# Tuning a minibinder against a Haemophilus transcriptional regulator

The target was a DNA-binding transcriptional dual regulator from Haemophilus influenzae, possibly just one domain of it. All structures and binding effects here were computed rather than measured, and may be mistaken.

Target sequence: MAGVRHLLLMQSVCYSFYDLLERTQEHAFHILQDESVPLDSLLTATARFSLQSSARNQFFGRVAQQRIIDARCVVDVNVQGLPTPLQVSITTKSSARLKLITEKEVMLMFKAPWVKISEQPLANQPNQFPVNIKSLNEEEAILQFAESDIEFCATVQQLNQWQIGQQVWIHIDQEQIILATLG

Starting binder, 68 residues: MYERLMRLIDELKKVLKKFIDNGDLDEEALESILKDLESARDEAGGKYRAIFSMFIIHVRFLLQMADQ

Predicted starting complex, target first:
Amino acid sequence: MAGVRHLLLMQSVCYSFYDLLERTQEHAFHILQDESVPLDSLLTATARFSLQSSARNQFFGRVAQQRIIDARCVVDVNVQGLPTPLQVSITTKSSARLKLITEKEVMLMFKAPWVKISEQPLANQPNQFPVNIKSLNEEEAILQFAESDIEFCATVQQLNQWQIGQQVWIHIDQEQIILATLG
Amino acid sequence: MYERLMRLIDELKKVLKKFIDNGDLDEEALESILKDLESARDEAGGKYRAIFSMFIIHVRFLLQMADQ
């Protein structure tokens, strides 16, 4: 039952990871023995494919602080280009696993369907930003933050509801954001 | 180091296949594998270190998604 809200993302990452494991296993001897074969291109291509197919919104930031609220850890993450931290709610188990400390670099990820668009801001909610619709296609909008080059991707359910250039607000549920670390 | 990498790949594939087949993600096994991956990365350099690091990212991703 745990992880039901993220089931589709888990399936996507699981299939991509399995494929990465098989490719590594099949080609590792050649890649690791032949110094002319660059590992960076393999890792870069695989990482980009896995991350793009798993979550369209990916940001790097630094941990600002952590707070325990109702048996969860709320992590504030400073992202360059945003005026306020993004707030992420994770379990204390996840926080311990990630070994979070102030100033630690983290990656934040969330899927386009998890970015909500509205014409008006919601009172007293975290993770809300004014954005302009930069582009639209049949399934997604690219939304540019008004005060920097930060872009968000959101799913569009009714294409004629929005227009390029329109100013709107986005909202990202702090429990939907996934944190990742290398260290 | 090559053999260590191959064993960790096999362990990871087993856990992922169980999820693919049954919807069951063995979080305890993944946490054990994560510790092994972190140890291997810390001892490794070059291409091995890069590979272990990439696996670590994916495992941490799955565990956090499972927790939420």
């Amino acid at each position: 039952m745990a992880g039901v809200r993220h089931l589709l993302l888990m399936q996507s990452v699981c299939y991509s990871f399995y494929d990465l494991l098989e490719r590594t296993q099949e080609h590792a001897f050649h890649i690791l023995q032949d110094e002319s074969v660059p590992l960076d291109s393999l890792l870069t291509a695989t990482a980009r494919f896995s991350l793009q197919s798993s979550a369209r919104n990916q940001f790097f930031g630094r941990v600002a602080q952590q707070r325990i609220i109702d048996a969860r850890c709320v992590v504030d993450v400073n992202v360059q280009g945003l005026p306020t931290p993004l707030q992420v709610s994770i379990t204390t188990k996840s926080s311990a696993r990630l070994k979070l400390i102030t100033e630690k670099e983290v990656m934040l990820m969330f899927k386009a369907p998890w970015v909500k668009i509205s014409e008006q801001p919601l009172a007293n909610q975290p993770n809300q930003f004014p954005v302009n619709i930069k582009s639209l296609n049949e399934e997604e909008a690219i939304l540019q933050f008004a005060e920097s080059d930060i872009e968000f991707c959101a799913t569009v359910q009714q294409l004629n509801q929005w227009q390029i250039g329109q100013q709107v607000w986005i909202h990202i549920d702090q429990e939907q954001i996934i944190l990742a670390t290398l260290g | 180091m090559y053999e260590r990498l191959m064993r960790l790949i096999d362990e990871l594939k087993k856990v992922l296949k169980k999820f693919i087949d049954n919807g069951d993600l063995d979080e305890e096994a993944l946490e054990s594998i994560l510790k092994d991956l972190e140890s291997a990365r810390d001892e490794a350099g070059g291409k091995y270190r890069a590979i272990f690091s990439m696996f670590i990212i994916h495992v941490r991703f799955l565990l956090q998604m499972a927790d939420q």

Below, "position" always refers to the binder, and residue names such as F17 belong to the target unless marked otherwise.

The binder's first helix lay along a target helix bearing C14, F17, Y18, L21, E22 and Q25. Its third helix ran from L32 past F17 to a hydrophobic patch around M10, V13 and I178. Beside that patch, K93, S94 and R97 formed a polar edge. Each mutant was built on the template, the best design so far.

## 1. Positions 6 and 57

With M to Y at position 6 and I to L at position 57, predicted binding came out about equal to the template's. The tyrosine hydrogen-bonded to the backbone of Q25, which methionine had only grazed, while position 57 traded L182 for L51. Neither substitution was kept.

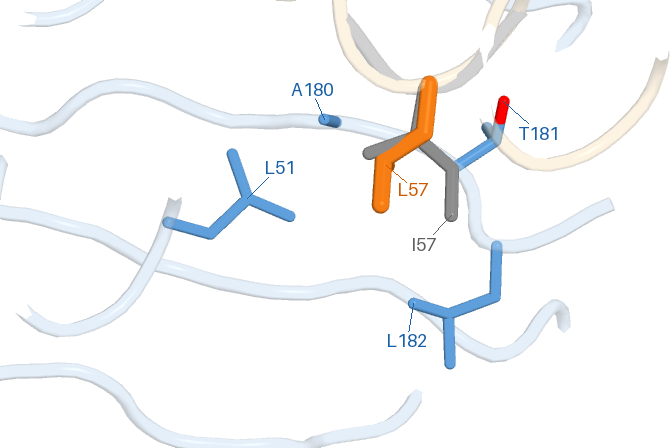
I to L at position 57 near target L51 and L182, with the old side chain gray, the new one orange and target residues blue. Throughout, dashed lines are the polar contacts of just the one model drawn; the discussion ignores those that don't recur across predictions.

## 2. Positions 31 and 65

The mutant with E to D at position 31 and M to V at position 65 was predicted to bind more strongly than the template. Aspartate kept the salt bridge to R97 but lost the one to K93. Valine held H6, L9, M10 and I178, giving up V13. Binder R60 and D67 found new hydrogen bonds, so shorter side chains may have let the helix settle differently. This became the template.

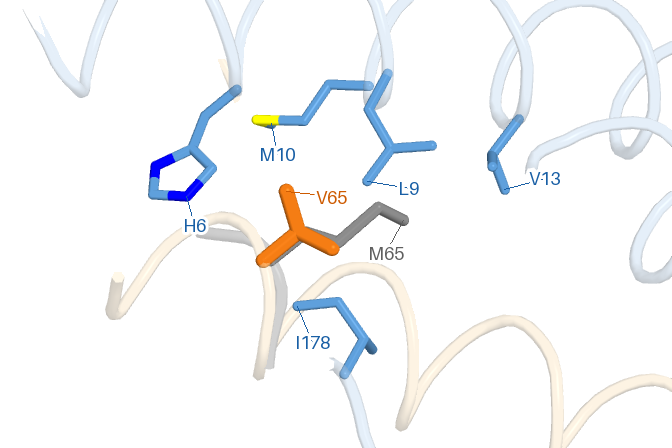
M to V at position 65 among target H6, L9, M10, V13 and I178.

## 3. Positions 53 and 68

Changing S to A at position 53 and Q to N at position 68 left predicted affinity essentially unaltered. Position 53 had no lasting contact either way. Asparagine added a hydrogen bond to R72, while binder D67 lost one to T91. The template stayed.

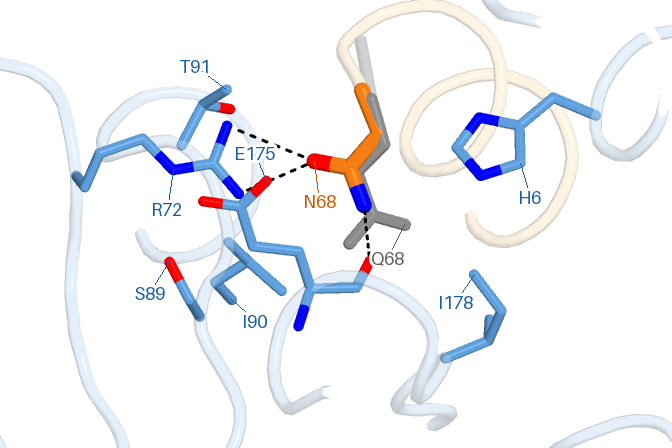
Q to N at position 68 near target R72 and E175.

## 4. Positions 2, 16 and 67

With Y to R at position 2, L to V at position 16 and D to T at position 67, modelled binding was far weaker. Arginine kept F29 but lost A28 and L32. Valine touched the same residues as leucine, while neutral threonine lost the R97 salt bridge and the T91 hydrogen bond. The mutant was dropped.

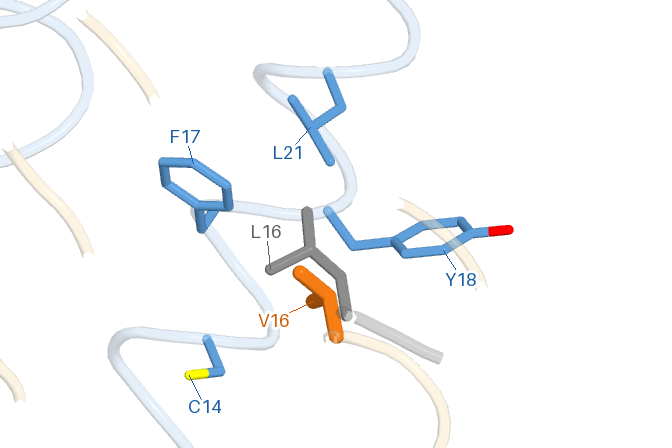
L to V at position 16 beside target C14, F17 and Y18.

## 5. Positions 9, 31 and 67

The mutant carrying I to E at position 9, D to N at position 31 and D to Y at position 67 was expected to bind much less strongly, and was discarded. Both salt bridges to R97 vanished, leaving the tyrosine simply resting against it. Glutamate lost T24 and put a charge beside hydrophobic L21, another plausible cost.

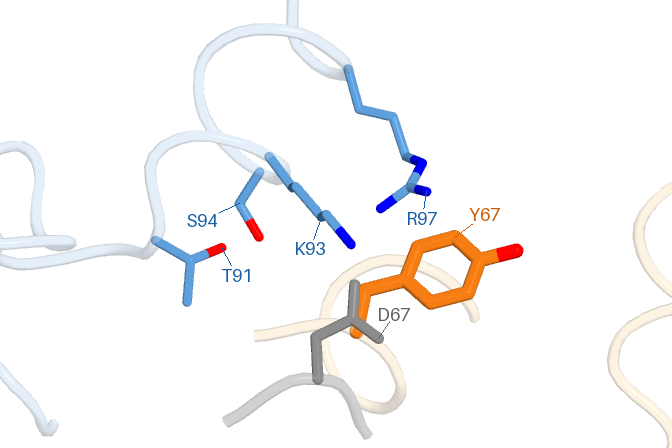
D to Y at position 67 near target T91, S94 and R97.

## 6. Positions 13, 60 and 67

Substituting K to F at position 13, R to L at position 60 and D to N at position 67 sharply decreased predicted affinity. Phenylalanine lost lysine's salt bridge to E22 and hydrogen bond to Q25. Leucine kept L98 but gave up hydrogen bonds to T181 and the R97 backbone, and asparagine only brushed R97. The binder shifted on the target, and the template stayed.

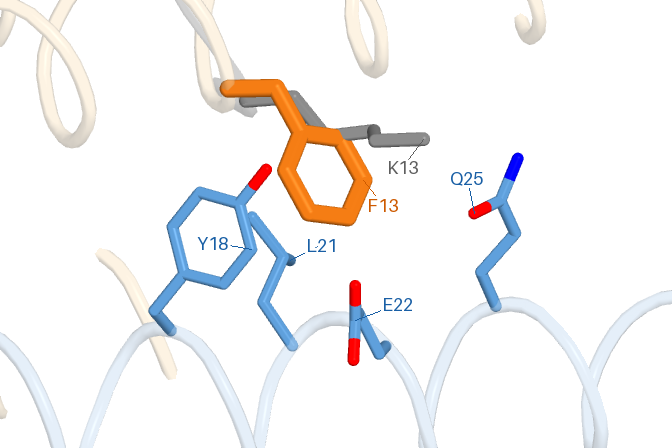
K to F at position 13 beside target Y18, L21, E22 and Q25.

## 7. Positions 19 and 25

With F to M at position 19 and L to F at position 25, computed binding roughly matched the template's. Methionine kept M10 and C14 but lost L7 and Q11, and position 25 still touched M10. This edge seemed tolerant of hydrophobic swaps, though neither was kept.

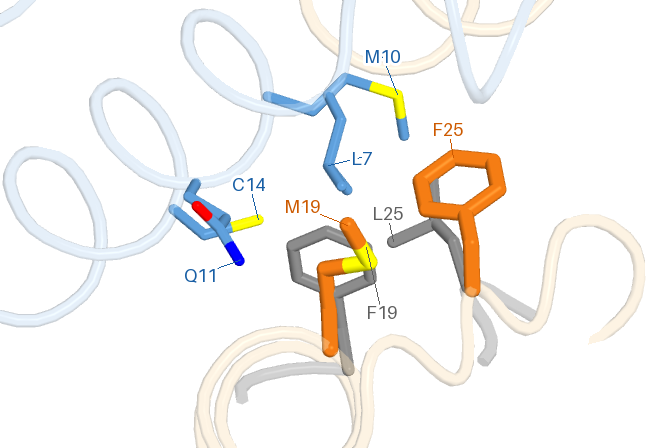
F to M at position 19 and L to F at position 25 near target M10 and C14.

## 8. Positions 38 and 62

The mutant with E to R at position 38 and L to N at position 62 was predicted to bind far less strongly, and was dropped. Glutamate had grazed R97 and K99, whereas arginine, sharing their charge, made no stable contact. Asparagine kept V13 but lost C14 and F17, and the binder moved. A polar amide probably suited this greasy surface poorly.

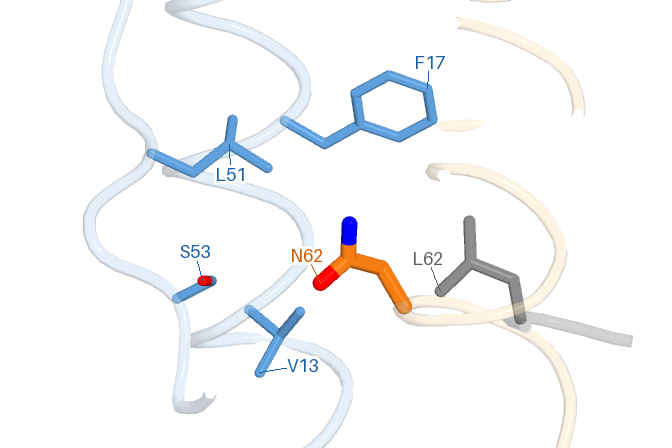
L to N at position 62 near target V13 and F17, with the old binder overlaid on the new pose.

## 9. Positions 16 and 31

Changing L to R at position 16 and D to E at position 31 greatly reduced modelled affinity. Arginine left C14 and Y18 and reached E22 for a salt bridge, and the binder shifted. Glutamate regained K93. Since the starting design also had that glutamate, arginine in a hydrophobic spot was the likelier cause. Neither was kept.

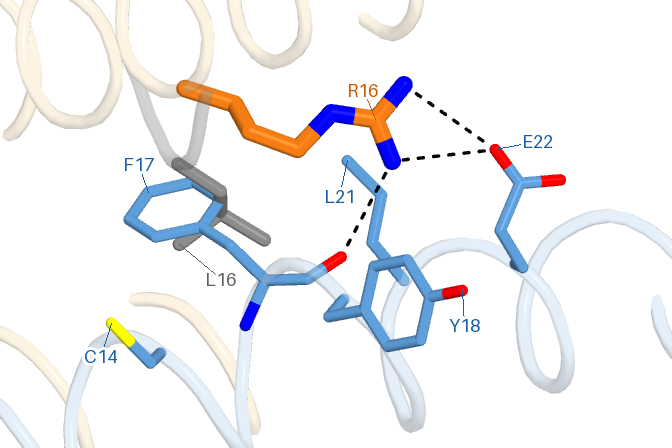
L to R at position 16 near target C14, F17, Y18 and E22.

## 10. Positions 16 and 67

With L to F at position 16 and D to H at position 67, predicted binding came out far weaker. Phenylalanine kept leucine's partners and added L21, so its contacts showed no obvious fault. Histidine leaned on K93 and lost the bonds to T91, S94 and R97. The template stayed.

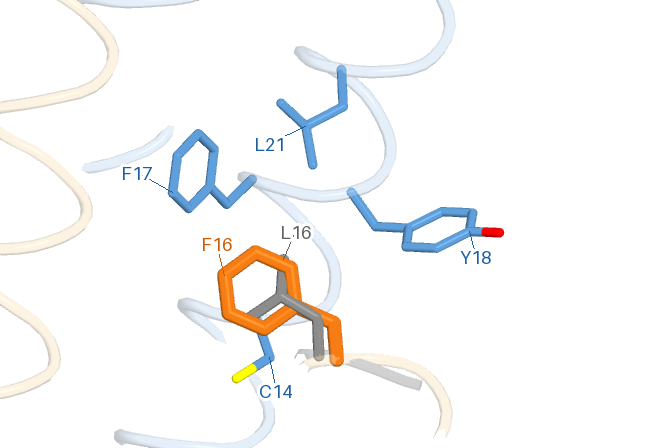
L to F at position 16 beside target C14, F17, Y18 and L21.

## 11. Positions 12, 13 and 63

The mutant with L to A at position 12, K to E at position 13 and L to M at position 63 was expected to bind less strongly, and was set aside. Alanine no longer reached F17. Glutamate lost the Q25 hydrogen bond and faced E22 with a like charge, probably repelling it. Methionine lay against R97 as leucine had.

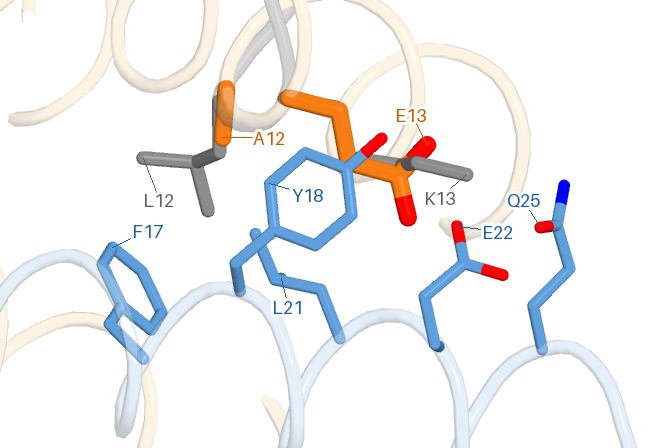
K to E at position 13 and L to A at position 12 near target F17, L21 and E22.

## 12. Positions 55, 61 and 68

Substituting F to M at position 55, F to I at position 61 and Q to N at position 68 increased predicted affinity. Methionine kept F17 and L21 but released L20 and T24. Isoleucine held V13, M109 and I178, trading L9 and L51 for A180. Asparagine again bonded to R72, but had brought no clear gain in mutant 3, which suggested that the slimmer hydrophobic side chains fitted better. All three entered the template.

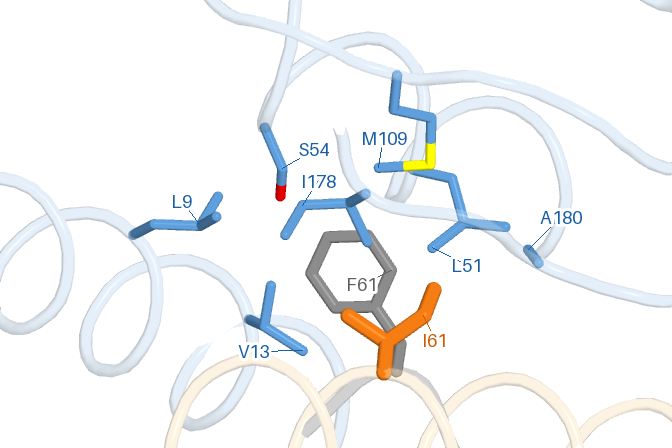
F to I at position 61 among target V13, M109, I178 and A180.

## 13. Positions 57 and 62

With I to M at position 57 and L to V at position 62, computed binding was stronger than the template's. Position 57 moved from L182 to A180. Valine kept V13 and C14, staying hydrophobic where asparagine had not. Binder H58 gained L20, perhaps reflecting a snugger third helix. Both substitutions were carried forward.

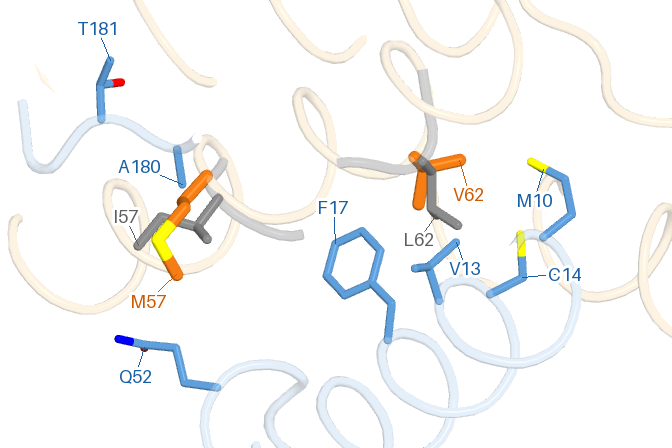
L to V at position 62 and I to M at position 57 near target V13, C14 and A180.

## 14. Positions 13 and 65

The mutant with K to W at position 13 and V to T at position 65 was predicted to bind much less strongly, and was dropped. Tryptophan touched only Y18, losing L21, E22 and Q25. Threonine, though shaped like valine, lost V13 and a backbone hydrogen bond to H6, and brought a hydroxyl into a hydrophobic patch.

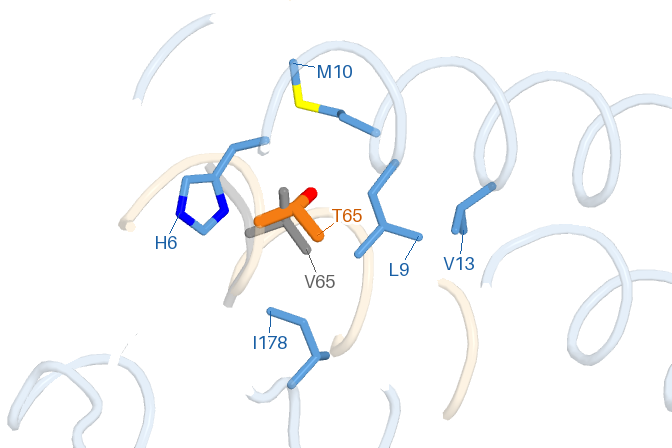
V to T at position 65 among target L9, M10, V13 and I178.

## 15. Positions 16, 51 and 58

Changing L to Y at position 16, I to L at position 51 and H to Y at position 58 lowered modelled affinity steeply. Position 16 traded Y18 for L21, and position 51 traded L42 for L39. Tyrosine at position 58 added L51 and a hydrogen bond to the A47 backbone, while binder I61 and V62 each lost a partner. The larger rings may have crowded the interface. None was kept.

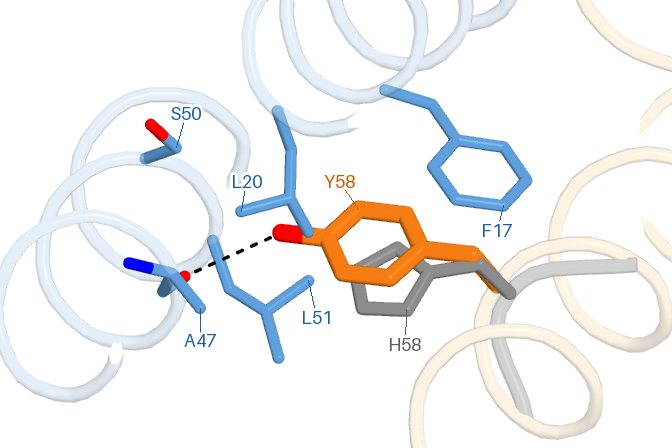
H to Y at position 58 near target F17, L20, A47 and L51.

## What the predictions favor

The best design was mutant 13, predicted to bind far more strongly than the start, with a confidently modelled interface.

Final binder: MYERLMRLIDELKKVLKKFIDNGDLDEEALDSILKDLESARDEAGGKYRAIFSMMIMHVRIVLQVADN

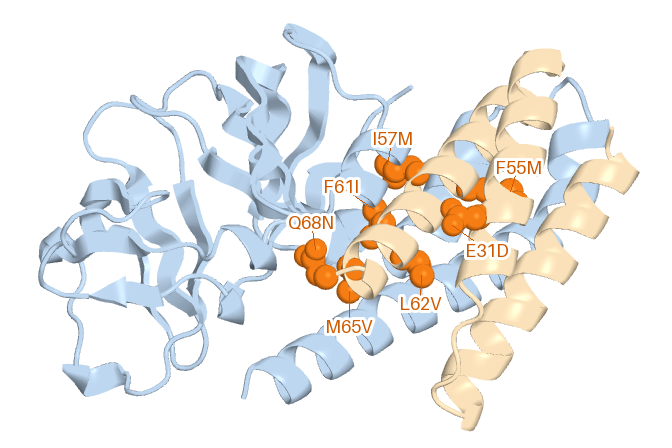
The final complex, with the target pale blue, the binder pale orange and side chains that differ from the start as orange spheres.

Substitutions always came in groups, so preferences at single positions remain inferences. Along the third helix, the predictions favored methionine at positions 55 and 57, and compact hydrophobic residues at positions 61, 62 and 65, against M10, V13, C14 and I178. Polar replacements at positions 62 and 65 appeared only in much weaker predicted binders.

On the first helix, they favored leucine at position 16, against C14, F17 and Y18, and lysine at position 13, pairing with E22 and Q25. At the polar edge, they favored aspartates at positions 31 and 67, facing R97. Every mutant that replaced binder K13, L16 or D67 fared worse. For this target, the models suggest keeping those anchors and avoiding extra bulk or polarity in the hydrophobic center.